Target, a phosphoglycerate mutase from Eubacteriales: MKVIFIRHGEPNYTPCDERGFIGHGRALAPLSELGIVQAEKVALNSILSKSEIIVSSPYPRALQTAAIISRETGIKLNVEMDLREWEPDKTFQFKSSEEADTLYQDFCNCKGIYPKDEKRNWEEIDEIIDRINPVIHFYYKERYEKIIVVAHGGIIRRFTGEAKVQYCTPYSINYCGSFECFKWID

Starting binder, a nanobody: QVQLQESGGGLVQAGGSLKLSCTASGLYYDPDVSGWFRQIARKKREFVASISSSGGSKNYLDSVKGRFIISRDDAKNTLYLQMNSLKPEDTAVYYCAAADDDFFPRSSAFYTYWGQGTQVTVSS

A model of the two together, with the target as the first chain:
Amino acid sequence: MKVIFIRHGEPNYTPCDERGFIGHGRALAPLSELGIVQAEKVALNSILSKSEIIVSSPYPRALQTAAIISRETGIKLNVEMDLREWEPDKTFQFKSSEEADTLYQDFCNCKGIYPKDEKRNWEEIDEIIDRINPVIHFYYKERYEKIIVVAHGGIIRRFTGEAKVQYCTPYSINYCGSFECFKWID
Amino acid sequence: QVQLQESGGGLVQAGGSLKLSCTASGLYYDPDVSGWFRQIARKKREFVASISSSGGSKNYLDSVKGRFIISRDDAKNTLYLQMNSLKPEDTAVYYCAAADDDFFPRSSAFYTYWGQGTQVTVSS
């Protein structure tokens, strides 16, 4: 099965920032005008030809991107909760940029793996891989030959090995019943 | 090799203005966010301002809001910080930075590339 990974278009966080939305409230952001243009442009990319389904993260920035691609291509759209971005706090309770700094710095210091016999609130790299693989495997078992996956940089880089994942840029990977996944990327 | 270079720092009297510039080399894609941070000796880097790749989303430290203006010139691949009504408290080394993540623009940990810094000194 061919999997075309696409990162969401540029978000517009200004409405959230003006309201003082912090943490997950900031995820309410729509696409920017540029983000909409980026999604419209990638929808016309010939690499998407003969794709059978679009599978999207539930976050508005990804889902709006996927909805634009679906409208432009006529390809059906499904939402998959487990395509969500890396989680800095699995309790969904962080409230400040200082908390996000601390959580991310600890994630980096641990290289995305909990120290022996320790727990953290941030999502491990293996937890990301373990929730994404069943999603992709479902479509493989249903005999899809080509799918589009609209998701996030922290997700896509686990399967592409790209240190930078650009907005609305397609990355083609072959799925033969498993992925060769990337743990820590420096 | 990605390199960011600041210019436009110096000595200025209180109430004065400076314009900082940052140029990028070796970066062959648009970063998600570009920003300015400042550091007083032996303290953590403090967020000052950020701007999205399109220029449509801007963030400011509350103490500089209305005095500082972040901007971009895409034709020159240059980031600016216009600093007006400068105060002695604005005295710091100013760093430009670029991030490959757009969600935490105030968090220095999410910035991948950093400049060498330029000294800004505001005399009373």

The site combined charged target residues (R7, E10, R26, D101, K164) with nonpolar and aromatic ones (Y13, L34, P88, Y104, Y167). The nanobody reached it with all three CDR loops, numbered here sequentially along the chain rather than by an antibody scheme. Every structure and outcome below was computed, and none was measured in an experiment.

The first candidate changed the binder's S to Y at position 54, N to R at 59, F to W at 103 and S to H at 107. The modelled interface deteriorated sharply, leaving no reliable pose. The original S54, N59 and S107 had hydrogen-bonded to target E10, D17 and D101, while F103 lay against target Y13, R26 and A27. Every replacement was larger, so crowding was a possible cause. The starting design remained the incumbent.

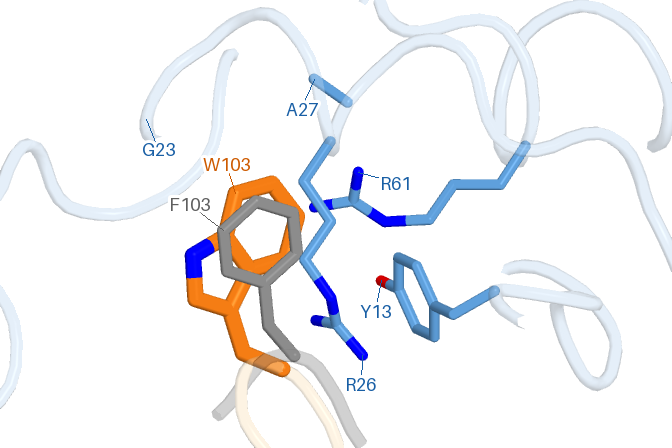
F to W at position 103 near target Y13, R26 and A27, with the old side chain gray, the new one orange and target residues blue. In every panel, a dashed line is a polar contact in that particular model; the text counts only contacts that most of the models share.

The next candidate combined S to R at position 53, D to F at 100, F to Y at 104 and S to A at 107. Computed binding went up. Binder R53 and A107 traded hydrogen bonds for packing on target L34 and Q105, and F100 kept the contact with target K164. Binder Y104 left target P88 and F94 to lie against W86, A100, D101 and Y104. Better packing may have outweighed the lost polar contacts, though no single change could be credited. All four entered the new incumbent.

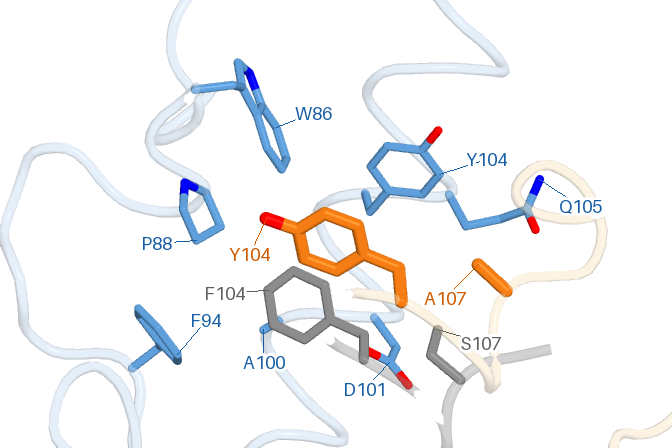
F to Y at position 104 and S to A at 107, with target W86, A100, D101, Y104 and Q105.

Changing S to Y at position 54 and A back to S at 107 was predicted to be harmful. Binder S107 hydrogen-bonded to target Q105, but Y54 lost the backbone hydrogen bond to target E10, and binder D32 lost its salt bridge to target R7. The bulky ring may have displaced its neighbours.

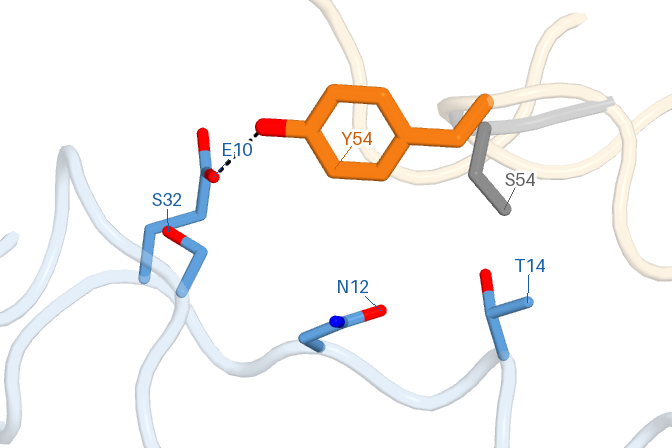
S to Y at position 54 near target E10, N12 and T14, with the old binder laid onto the new pose.

Another candidate carried R to L at position 53, S to E at 54, Y to R at 104 and Y to F at 113. It was expected to reduce affinity greatly, and its placement was uncertain. An acid at 54 could have repelled target E10, while position 104 gave up its aromatic ring. The changes also touched the binder's contacts with target L34 and K164, so the cause was unresolved.

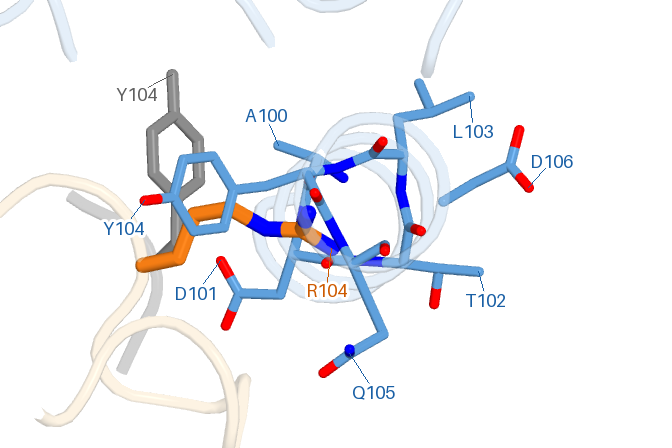
Y to R at position 104, laid onto the earlier design's pose near target A100, D101 and Y104.

With S to D at position 54, Y to W at 104, R to L at 106 and Y to R at 113, computed binding fell steeply. No dependable pose emerged. Binder R106 had formed salt bridges with target E98 and D101, which leucine could not replace. Like charges might also have met, binder D54 facing target E10 and binder R113 facing target K164.

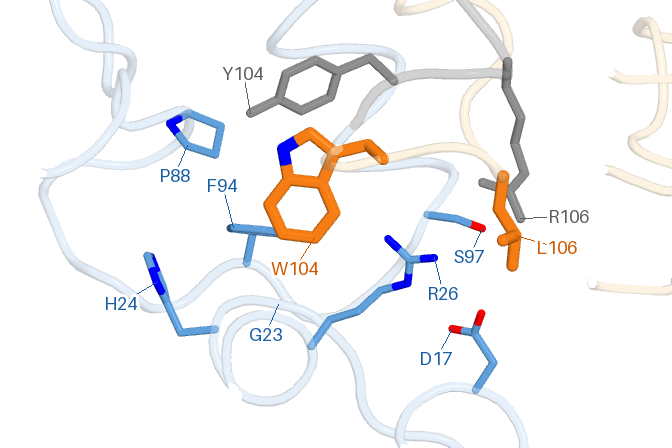
Y to W at position 104 and R to L at 106, with target R26, P88, F94 and S97.

Next came G to V at position 56, D to L at 102, P to G at 105 and T to N at 112. The modelled interface deteriorated. Binder V56 added packing on target N12, but the other new residues made no lasting contact. Binder D102 had paired with target R7 and hydrogen-bonded to target Y167, making its loss a plausible cost.

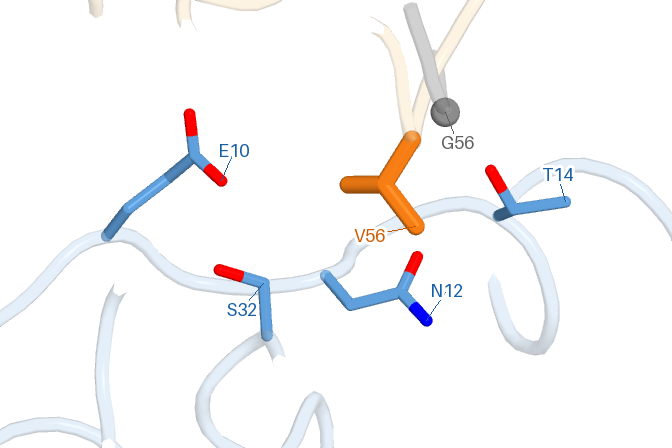
G to V at position 56, with target E10, N12 and T14.

The pair Y to R at position 104 and Y to F at 113 was predicted to be very harmful, and the binder could not be placed reliably. Phenylalanine kept a ring where binder Y113 had rested on target K164. Arginine was the more drastic change, removing the ring that met target W86 and Y104, and so was the likelier cause.

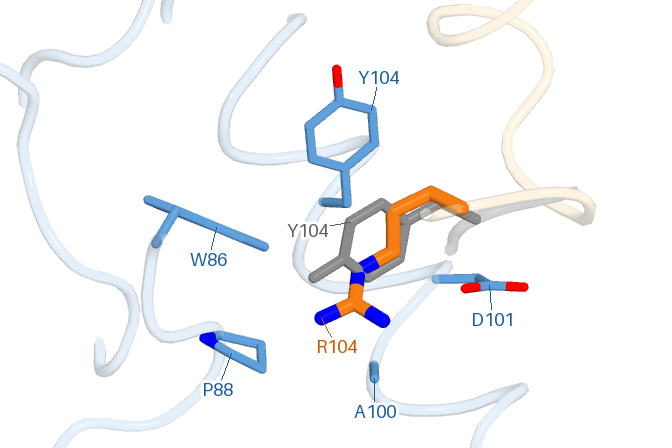
Y to R at position 104, with target W86, A100, D101 and Y104.

On its own, D to N at position 32 was expected to reduce affinity. Binder N32 hydrogen-bonded to target Y167, but the neutral amide could not keep the salt bridge to target R7. The pose shifted, and binder S54 lost its hydrogen bonds to target E10. Since the two side chains were similar in size, charge probably mattered here.

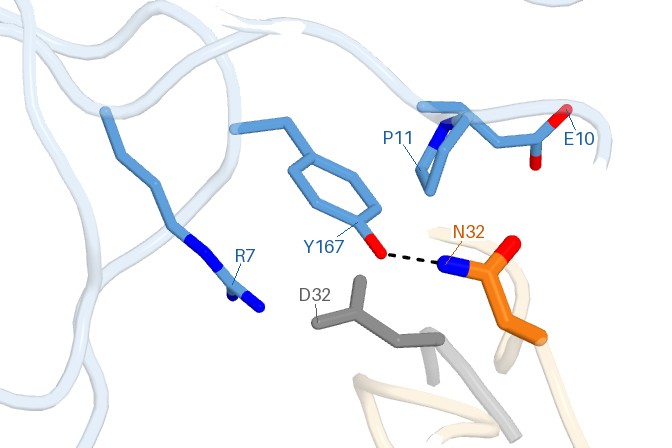
D to N at position 32, with target R7, E10 and Y167.

A further candidate made S to D at position 57, F to D at 100, F to Y at 103 and T to S at 112. Computed binding went down. Binder D57 paired with target R26 but sat near the like-charged target D17, while Y103 stayed against target Y13. Positions 100 and 112 both lost their packing on target K164, and the bridge from binder D32 to target R7 disappeared. Any of these losses might have contributed.

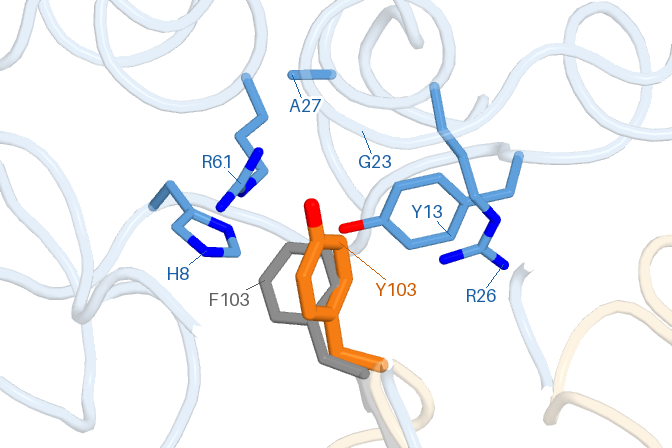
F to Y at position 103, with target Y13, R26 and R61.

Combining Y to S at position 29, F to D at 100, P to V at 105 and R to T at 106 made the modelled interface deteriorate badly, with no trustworthy pose. The binder gave up rings that had lain on target Q166 and K164, along with the positive charge facing target E98 and D101. Several supports were probably weakened together.

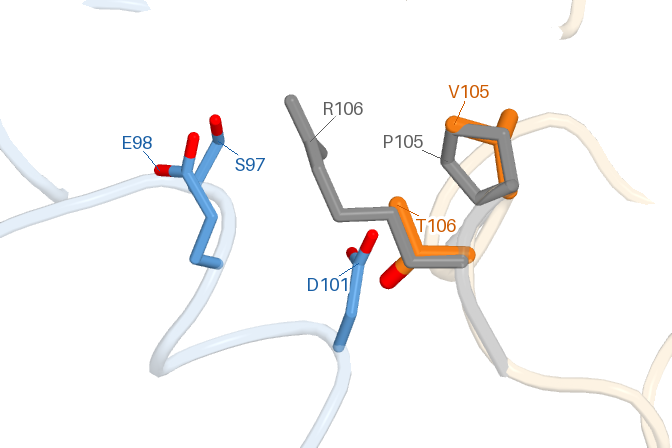
R to T at position 106 and P to V at 105, laid onto the earlier design's pose near target S97, E98 and D101.

F to W at position 100 with F to Y at 103 was predicted to be harmful. The new rings still met target K164 and Y13, respectively, and binder Y103 added a backbone hydrogen bond to target R26. Binder A107 lost touch with target Q105, but the contacts did not clearly explain the result.

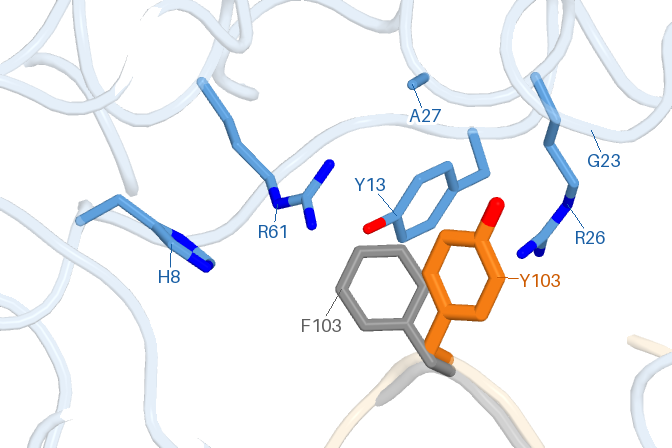
F to Y at position 103, beside target Y13, R26 and A27.

After Y to W at position 113 alone, computed binding dropped. The larger ring only grazed target K164, where tyrosine had packed against it. Elsewhere, binder D101 and D102 lost salt bridges to target R157 and R7, suggesting that a poor fit here disturbed the rest of CDR3.

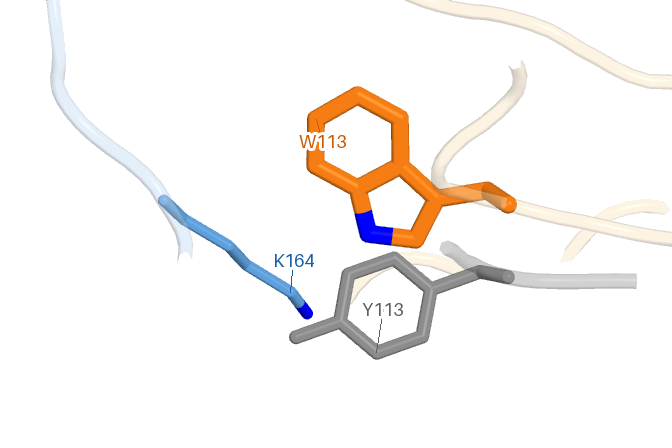
Y to W at position 113, with target K164.

Y to S at position 29 together with D to L at 102 was expected to reduce affinity severely. Without a reliable pose, only the old contacts offered clues: binder Y29 had covered target Q166, and D102 had engaged target R7 and Y167. Leucine presumably suited that polar spot poorly, although it was never tested alone.

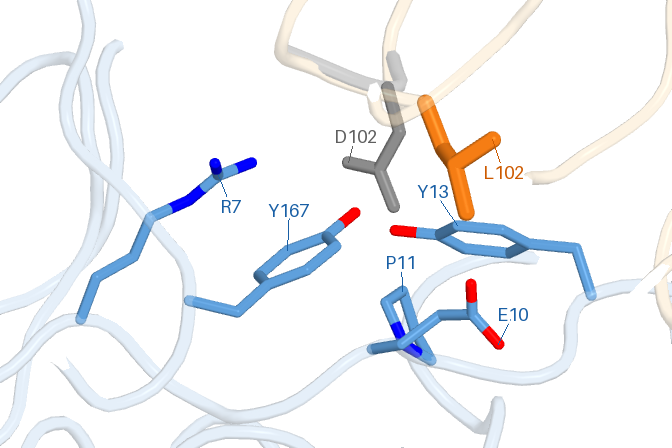
D to L at position 102, with target R7, P11 and Y167.

Made singly, Y to R at position 104 sent computed binding far down and left the pose undetermined. This change was therefore sufficient to account for both earlier candidates that contained it. Although the acidic target D101 lay nearby, a flexible, charged chain apparently could not replace a ring packed against target W86, A100 and Y104.

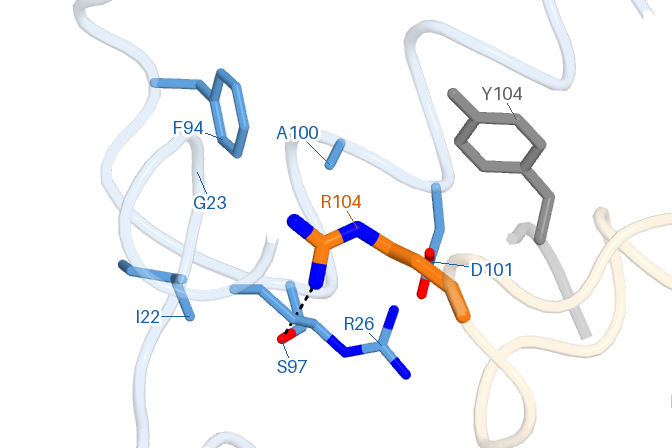
Y to R at position 104, with target R26, F94, A100 and D101.

With S to D at position 57 and F to Y at 103, the modelled interface improved. Binder S57 had hardly reached the target, whereas D57 hydrogen-bonded to the backbone of target Y13 and T14 and packed on N12 and Y13. Carboxylates readily accept such bonds, which may explain the gain, though binder Y103, still on target Y13, could have contributed. The same pair had fared worse alongside changes at 100 and 112, a reminder that a combination can hide useful parts. Both changes joined the incumbent.

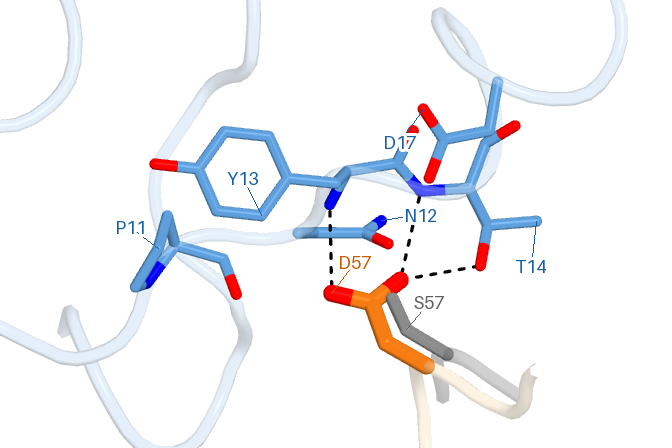
S to D at position 57, with target N12, Y13 and T14.

The single change F to L at position 110 was predicted to be helpful and was kept. Leucine packed on target Y104, as phenylalanine had. Elsewhere, binder D101 exchanged hydrogen bonds for a salt bridge to target R7, and binder R53 gained packing on target Y167. The smaller side chain may have let the loops settle differently.

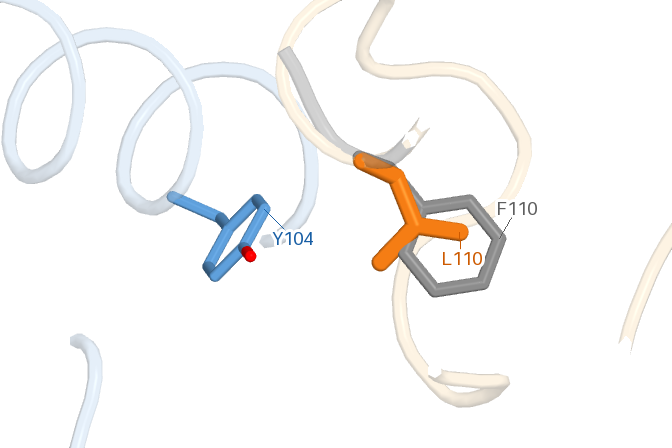
F to L at position 110, with target Y104.

That candidate was the best overall, with a confidently modelled interface and computed binding far above the start. It carried R53, D57, F100, Y103, Y104, A107 and L110 as its changes.

Final binder: QVQLQESGGGLVQAGGSLKLSCTASGLYYDPDVSGWFRQIARKKREFVASISRSGGDKNYLDSVKGRFIISRDDAKNTLYLQMNSLKPEDTAVYYCAAAFDDYYPRASALYTYWGQGTQVTVSS

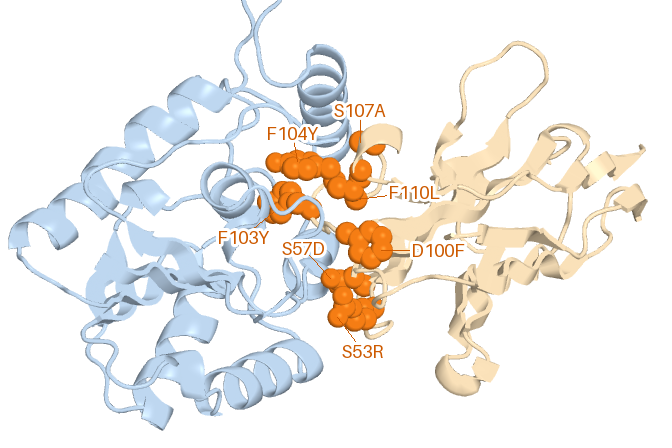
The whole final complex, with the target pale blue, the binder pale orange and side chains that differ from the start as orange spheres.

The predictions favored a binder that surrounded target R7 with acids at positions 32, 101 and 102, with the most direct evidence at 32. They favored a small serine at 54 by target E10, aspartate at 57 against the backbone of target Y13 and T14, and arginine at 106 facing target E98 and D101, although none of these was tested alone. Packing came from binder Y103 on target Y13, binder Y104 and L110 around target Y104, and binder F100 and Y113 on target K164.

The clearest things to avoid, by these predictions, were arginine at binder position 104, a neutral amide at 32 and tryptophan at 113. Bulky or acidic residues at 54 and leucine at 102 were also suspect, though seen only in combinations. A well-fitting side chain appeared to matter more than a large one.